Researcher: The target is a ricin B lectin domain-containing protein from Mucoromycotina.

Target sequence: MSHLFFSCKFNKRVLDVEGASIKDNAEVCVWRKKENNDNENQLWEYRNGNFVNLHSGKVLDIKGKKAKSEARLIQHEKATSKDEDIAKQHWTIDHQGYIHISSDPNLVLDIKGAEDKDGAEVILYEKRSGTVAANQQWELVRR

Starting minibinder sequence: DVEEEKKKIIEQIKEVQKKINPITLADLNLAGGEKGPAYAEENLKKMSKEDLEKALKLLELIA

Computed backbone of the complex, before any changes:
């Protein structure tokens, strides 16, 4: 299994569990890539549609009941029973660098407001094309 | 020749797909949306060489 950084095309910041939290509902942001050994909160495995955080063992999830524009990204214990909860944790990656919620391919991971700072929020947002999409495109980088 | 290079990359993609967990490959193929499975040969043939190279890189990372 590859351990991957998700590096945003916009500014090379990576998908990061805020504060290296191990708790459910901890928010996911972007942060400058850590080059040291204390970087597992920025490392993920793609397994059966889930993004599993190496530090917490939890999976990428959305805040709220269903996928919708502007929903905030969090981590949460992997769901095993309710279809709605499982669907919020199921992701598709494409070769153009978009990361889609599987239930609605038009909604992708987005750095909110294209903010160029550590701790910038990650949300679901409608897929864009061209140069304006750089804050929605991610390069997968092996550790 | 560009078309011959694309054929070689498509064959590499087909080989890498055999190494990917079938459930994971099905998830990756959902990115095709209305066009059907993103990495089926029919859709690969419509891609530019640059896009084929990106697809191969993605699939190799996931394999």
């Amino acid at each position: 299994m590859s351990h991957l950084f998700f590096s945003c095309k916009f500014n090379k910041r990576v998908l990061d569990v805020e504060g290296a939290s191990i708790k459910d509902n901890a928010e996911v942001c972007v942060w400058r890539k850590k080059e040291n050994n204390d970087n597992e909160n920025q490392l993920w495995e793609y397994r059966n549609g889930n993004f599993v955080n190496l530090h917490s063992g939890k999976v990428l999830d959305i805040k709220g009941k269903k996928a919708k524009s502007e929903a905030r990204l969090i981590q949460h214990e992997k769901a095993t029973s309710k279809d709605e909860d499982i669907a919020k944790q199921h992701w598709t990656i494409d070769h153009q660098g978009y990361i889609h919620i599987s239930s609605d391919p038009n909604l992708v991971l987005d750095i909110k407001g294209a903010e160029d700072k550590d701790g910038a929020e990650v949300i679901l947002y409608e897929k864009r094309s061209g140069t304006v999409a750089a804050n929605q495109q991610w390069e997968l980088v092996r550790r | 020749d560009v078309e011959e290079e694309k054929k070689k990359i498509i064959e590499q993609i087909k080989e890498v797909q055999k190494k990917i967990n079938p459930i994971t490959l099905a998830d990756l193929n959902l990115a095709g949306g209305e066009k059907g499975p993103a990495y089926a040969e029919e859709n690969l043939k419509k891609m530019s060489k640059e896009d084929l190279e990106k697809a191969l890189k993605l699939l190799e990372l996931i394999a």

Modeller: Every structure and every effect on binding discussed here is predicted by computation, not measured.

Researcher: With the starting design as the reference, how does A55H/L61D fare? The binder's Ala55 rests on target His95, while its Leu61 lies against target Leu140 and Arg142 and makes a backbone hydrogen bond to Ser2.

Modeller: It scores far below the reference, and no reliable complex is predicted. Histidine may be too large for the space beside target His95, but the effects of the two mutations cannot be separated.

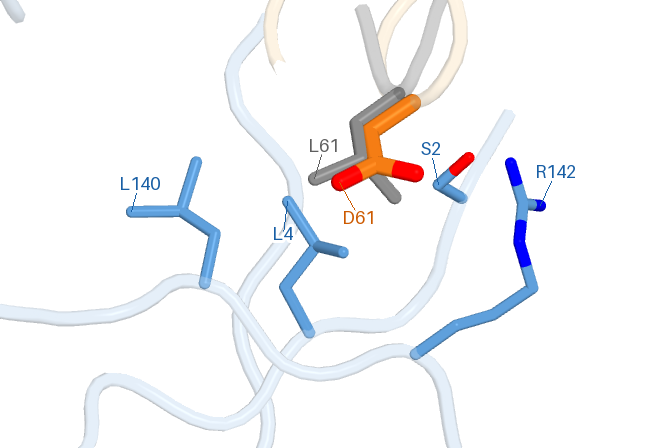
L61D is laid onto the reference pose, with the old side chain gray, the new one orange, and target Ser2, Leu4, Leu140 and Arg142 blue. The close-ups each come from a single predicted structure, whose polar contacts are dashed; some don't hold up in repeat predictions, and the text doesn't count them.

Researcher: What about A55E/K57Q? It changes the same alanine and binder Lys57, which forms a salt bridge with target Glu139.

Modeller: This also falls far below the reference, without a dependable pose. Glutamine cannot keep the salt bridge, and glutamate plausibly forces bulk and charge into a tight spot.

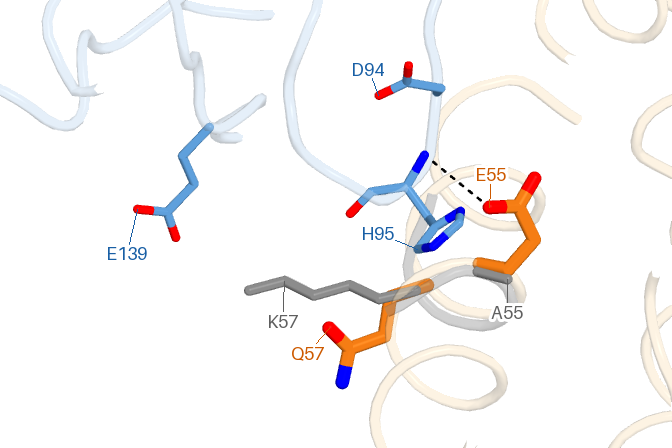
A55E/K57Q is shown with target Asp94, His95 and Glu139.

Researcher: D27Y/L28W alters the binder's second helix. Asp27 hydrogen-bonds to target His90 and the Gly49 backbone, and through its own backbone to Thr92. Leu28 sits against target Tyr46 and Ile93.

Modeller: The variant scores far below the reference, and its placement is uncertain. Two large neighbouring rings may crowd this face of the helix, though either one alone might fit.

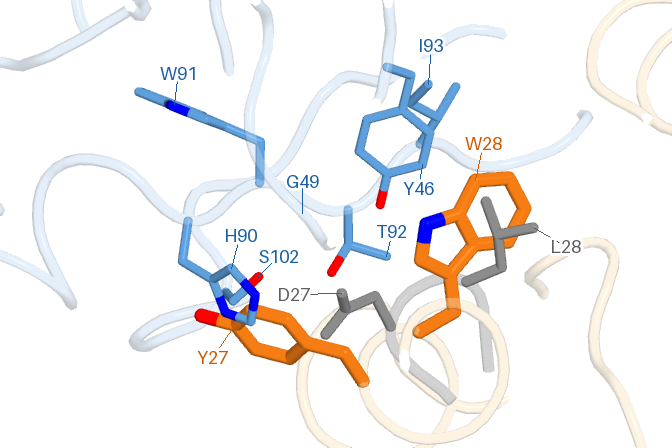
D27Y/L28W is overlaid on the reference pose near target Tyr46, Gly49, His90 and Ile93.

Researcher: And N21S/D27L? Besides that hydrogen-bonding aspartate, it replaces binder Asn21, a loop residue that only grazes target Asn48.

Modeller: That one scores below the reference. Ser21 gains a hydrogen bond to target Asn48, but Leu27 merely leans on target His90, and binder Tyr39 loses its contacts with target His95. The lost hydrogen bonds probably outweigh the new one.

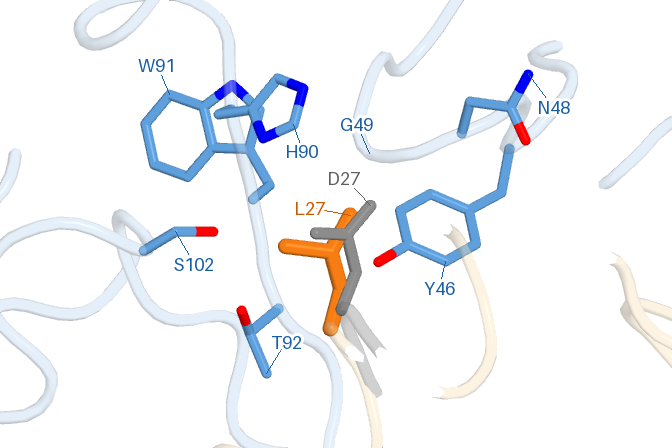
D27L appears among target Asn48, Gly49, His90 and Thr92.

Researcher: N21D/D27Y changes the same two positions, beside target Asn48 and His90 respectively. What happens?

Modeller: It lands far below the reference. No trustworthy pose emerges, so contacts cannot show whether the added loop charge, the ring or their combination is responsible.

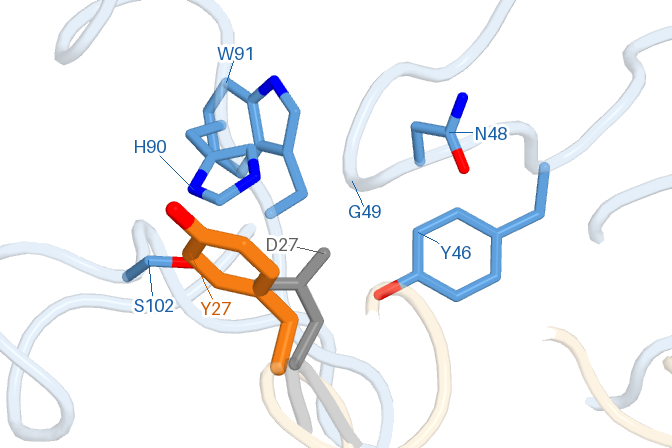
D27Y is laid onto the reference pose beside target Asn48, Gly49, His90 and Ser102.

Researcher: In T24R/K54A, the binder's Thr24 starts out against target Tyr46, and its Lys54 against target His95.

Modeller: The pair scores far below the reference and has no convincing docked arrangement. Arginine may be too long for the threonine's place, while alanine removes most of a side chain that covers the histidine.

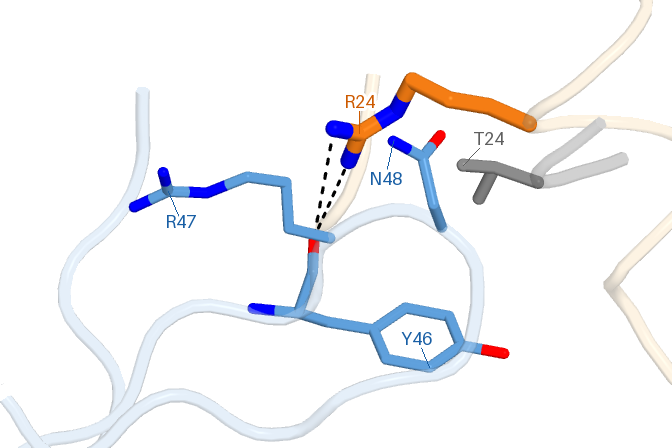
T24R is shown beside target Tyr46, Arg47 and Asn48.

Researcher: How about T24L/M47Q? It replaces that threonine on target Tyr46, along with Met47, a binder loop residue touching target His95.

Modeller: Again the result is far below the reference, with the binding position unresolved. Both larger replacements for Thr24 could be meeting a lack of room, but each comes with a mutation next to target His95 that could equally explain the drop.

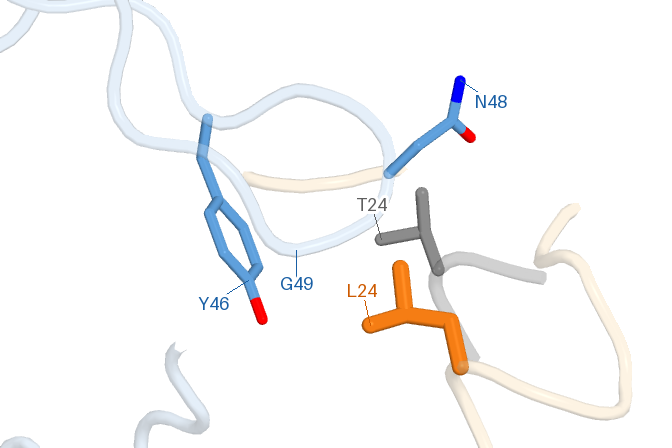
T24L is drawn with target Tyr46, Asn48 and Gly49.

Researcher: L28H/K54L swaps the leucine on target Tyr46 and Ile93, and the lysine on target His95. Where does it stand?

Modeller: Far below the reference, with no reliable pose. A polar ring may suit that hydrophobic patch less well than leucine does, although losing the lysine may also matter.

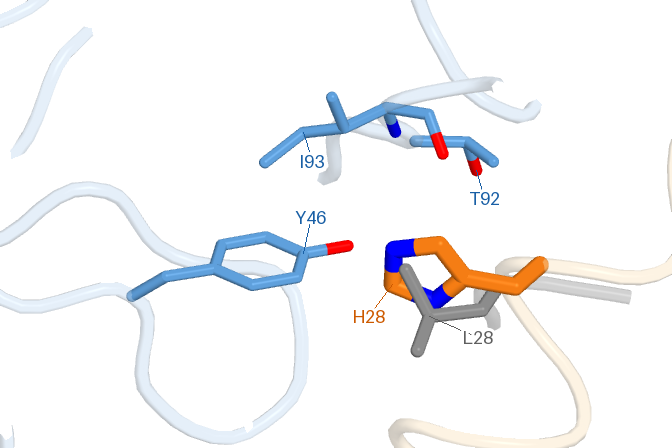
L28H appears with target Tyr46, Thr92 and Ile93.

Researcher: L61Y/I62M sits near the binder's C-terminus, where Leu61 meets target Ser2, Leu140 and Arg142, and Ile62 touches target Tyr46.

Modeller: This variant scores far below the reference and cannot be placed with confidence. Tyrosine's hydroxyl may lack a partner, or flexible methionine may fit less snugly than branched isoleucine.

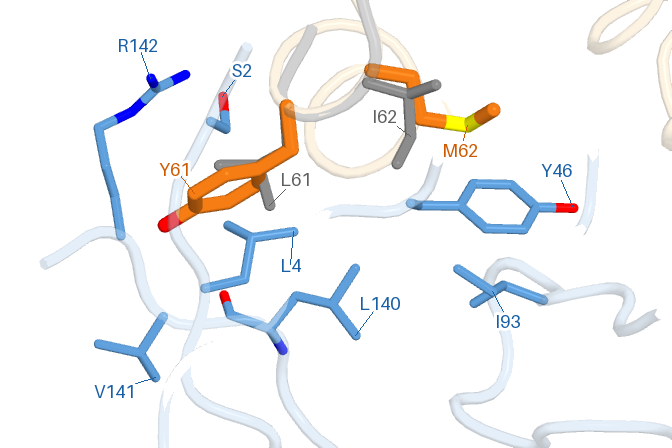
L61Y/I62M is overlaid on the reference pose near target Leu4, Tyr46, Leu140 and Arg142.

Researcher: What does N21D/L28K do? The old asparagine brushes target Asn48, and the leucine covers target Tyr46 and Ile93.

Modeller: It drops far below the reference, again without a credible complex. Putting a charged lysine against hydrophobic side chains is a likely cost, though N21D may contribute.

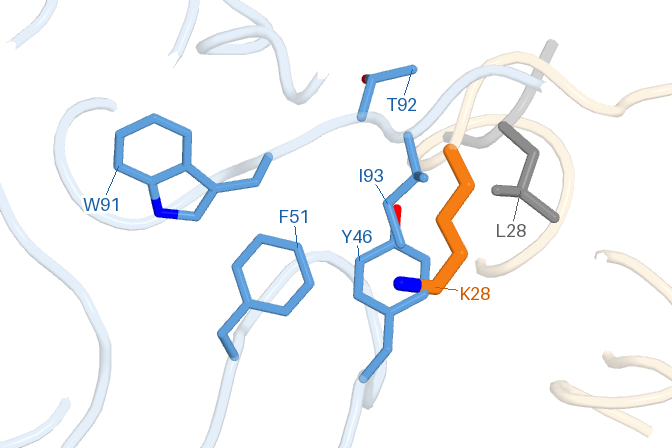
L28K is laid onto the reference pose by target Tyr46, Phe51, Trp91 and Ile93.

Researcher: And I23E/L61D? Binder Ile23 hardly reaches target Asn48, while Leu61 contacts target Ser2, Leu140 and Arg142.

Modeller: It scores above the reference and takes its place, so both mutations carry forward. Glu23 rests against target Asn48. Asp61 still touches target Leu140, and its backbone hydrogen-bonds to both Ser2 and Arg142.

Binder Leu58 and Ile62 now also reach target Leu140, and Lys57 trades its salt bridge for a hydrogen bond to that leucine's backbone. This closer fit may outweigh lost contacts with target Thr92 and Ile93. Neither mutation can take sole credit, but since Asp61 is tolerated here, A55H becomes the likelier problem in A55H/L61D.

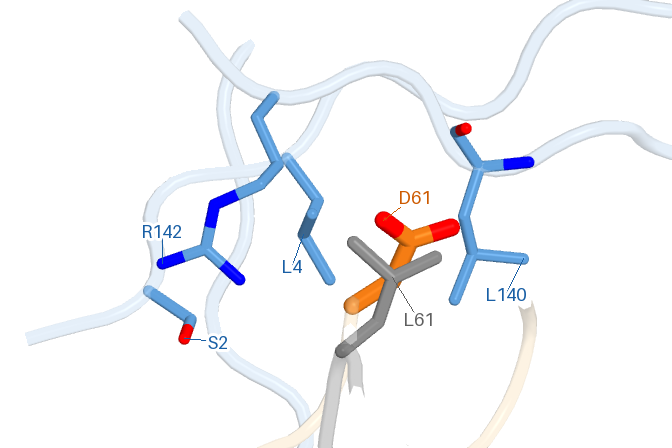
L61D is shown with target Ser2, Leu4, Leu140 and Arg142.

Researcher: On this new reference, how does N21Y/L28W do? Asn21 skims target Asn48, and Leu28 now touches only target Tyr46.

Modeller: It scores far below the reference, and the binder shifts. Tyr21 engages target Tyr46 and Asn48, while Trp28 lies on target His90. Binder Thr24 leaves target Tyr46, and Asp27 loses its hydrogen bonds to target Gly49 and His90. The large rings seem to win their contacts by displacing the helix.

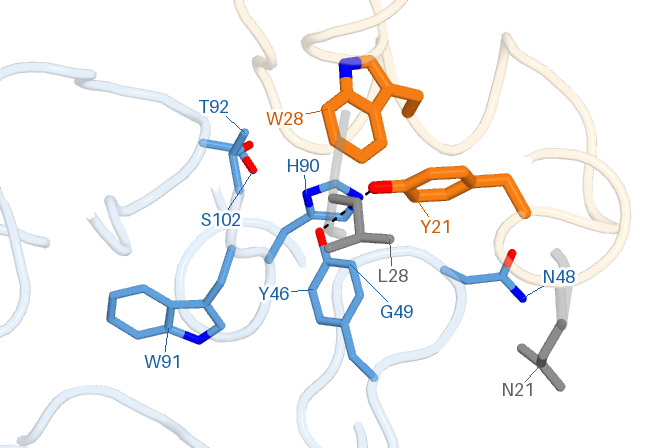
N21Y/L28W is shown near target Tyr46, Asn48 and His90, with the old binder laid onto the new pose.

Researcher: L28M/D61R changes the leucine on target Tyr46 and the aspartate beside target Ser2, Leu140 and Arg142. What is the result?

Modeller: A score far below the reference. Met28 keeps the tyrosine contact. Arg61 touches target Leu140 and hydrogen-bonds to its backbone, but brings a positive charge close to target Arg142. Repulsion is a plausible cause, although the methionine may have a cost too.

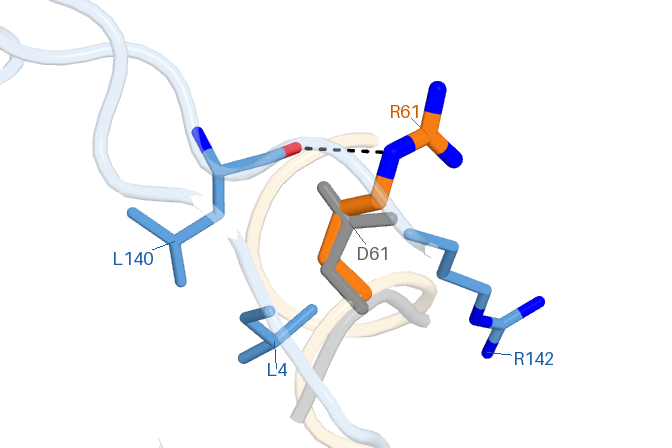
D61R appears beside target Leu4, Leu140 and Arg142.

Researcher: What about A55R/D61E, replacing the alanine on target His95 and lengthening that same aspartate?

Modeller: The variant comes in far below the reference. Arg55 makes only glancing contact with target Ile93 and His95, and binder Leu58 loses its packing against target Asp94 and His95. Glu61 lacks the backbone hydrogen bond to target Arg142. Arginine may be propping the helix away, which would fit the results for the other large residues at binder position 55.

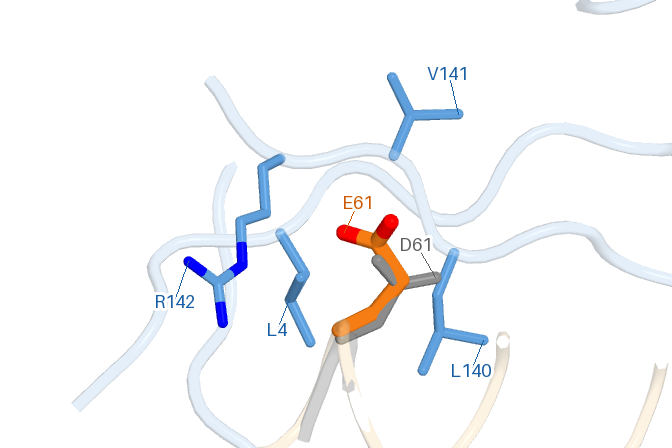
D61E is drawn with target Leu4, Leu140, Val141 and Arg142.

Researcher: D27Y/D61F replaces two aspartates. Asp27 hydrogen-bonds to target Gly49 and His90, while Asp61 touches target Leu140 and bonds through its backbone to Ser2 and Arg142.

Modeller: This scores far above the reference and becomes the new one, with Glu23 retained. Tyr27 spreads across target Asn48, Gly49, His90 and Ser102, hydrogen-bonding to His90 and, through its backbone, to Thr92. Phe61 nestles against target Leu4, Leu140, Val141 and Arg142. Binder Leu28 regains target Ile93 and Lys54 bonds to target Gln96, though Tyr39 and Lys57 lose hydrogen bonds to the target's backbone.

The rings probably help by covering more surface, much of it hydrophobic around Phe61, but their shares are unknown. D27Y also appears in two variants that score far below the start, so its effect seems to depend on the residues accompanying it.

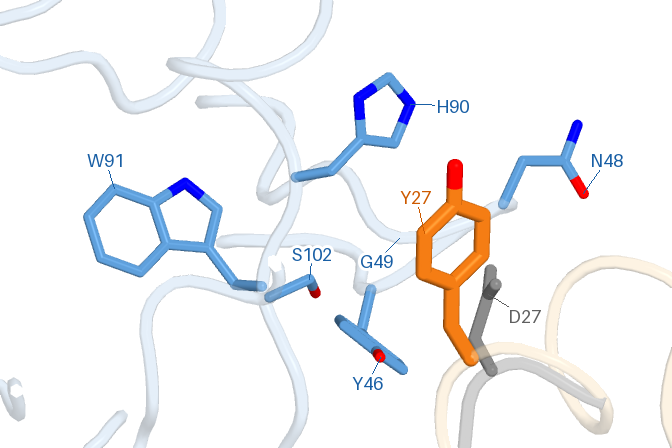
D27Y is shown among target Tyr46, Asn48, Gly49, His90 and Ser102.

Researcher: How does N21S/E60D compare? Asn21 is just within reach of target Asn48, and the backbone of binder Glu60 hydrogen-bonds to target Arg142.

Modeller: It scores about level with the reference, so neither mutation is kept. Ser21 hydrogen-bonds to target Asn48 and Asp60 adds a salt bridge to target Arg142, while Tyr27 loses its hydrogen bond to target His90. These changes may cancel, or the new polar contacts may offer little over contact with water.

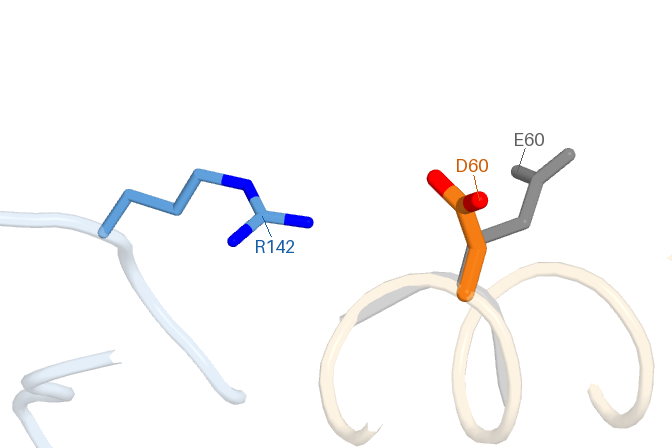
E60D appears next to target Arg142.

Researcher: And K54Q/F61N? Lys54 touches target His95 and bonds to Gln96, while Phe61 covers target Leu4, Leu140, Val141 and Arg142.

Modeller: That pair falls far below the reference. Asn61 hydrogen-bonds to target Ser2 and Leu140 but packs against Leu140 alone. Gln54 stays on target His95 without the Gln96 bond. Binder Asp51 also loses its bond to target Gln96, Tyr39 its bond to target His95, and Leu58 its packing there. The smaller hydrophobic contact and the thinner polar network probably both count.

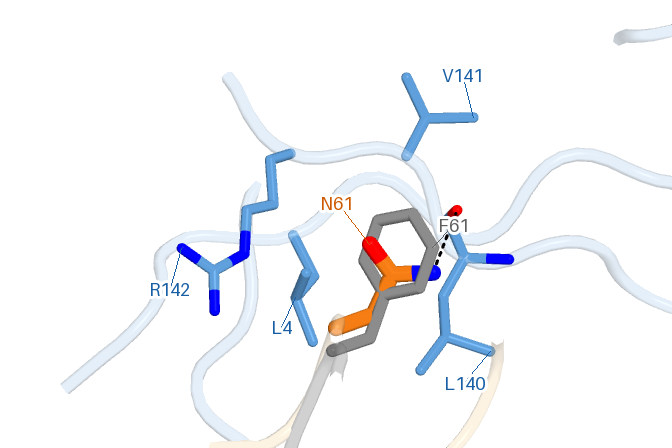
F61N is drawn beside target Leu4, Leu140, Val141 and Arg142.

Researcher: In L28F/A31Y, binder Leu28 starts on target Tyr46 and Ile93, and Ala31 on target Asp94. How does it score?

Modeller: Far below the reference, with no dependable pose. Two more rings on this face of the helix may be more than the interface can hold.

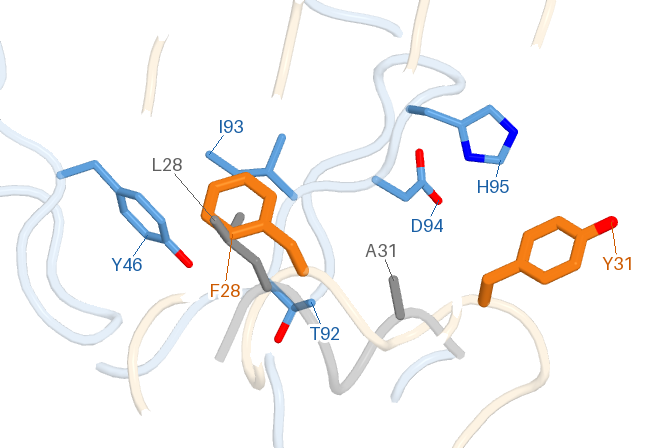
L28F/A31Y is shown with target Tyr46, Thr92, Ile93, Asp94 and His95.

Researcher: Which design is best overall?

Modeller: The one carrying I23E/D27Y/L61F relative to the start. It scores far above the starting design, and its interface is predicted with confidence.

Final sequence: DVEEEKKKIIEQIKEVQKKINPETLAYLNLAGGEKGPAYAEENLKKMSKEDLEKALKLLEFIA

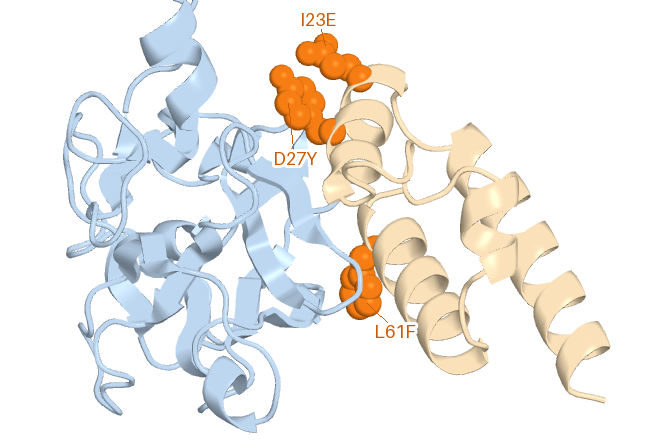
The whole final complex shows the target in pale blue and the binder in pale orange, with side chains that differ from the start as orange spheres.

Researcher: What does this target want from a binder?

Modeller: The predictions favor two aromatic residues together: tyrosine at binder position 27, covering and hydrogen-bonding to target His90, and phenylalanine at 61, on the patch around target Leu4 and Leu140. Aliphatic side chains support them, with binder Leu28, Leu58 and Ile62 together covering target Tyr46, Ile93 and Leu140.

They also favor keeping binder Thr24, Ala31 and Ala55 small, with Glu23 and Thr24 meeting target Asn48. Target His95 is surrounded by binder Tyr39, Met47, Asp51, Lys54, Ala55 and Leu58, and the aspartate and lysine also hydrogen-bond to target Gln96.

The predictions argue against bulk at the small positions, rings or charge in place of binder Leu28, and a positive residue at binder position 61 beside target Arg142. Extra hydrogen bonds or salt bridges do not guarantee better predicted binding. Because every variant changes two residues, these preferences are inferred from combinations, and a mutation that scores poorly with one partner can score well with another.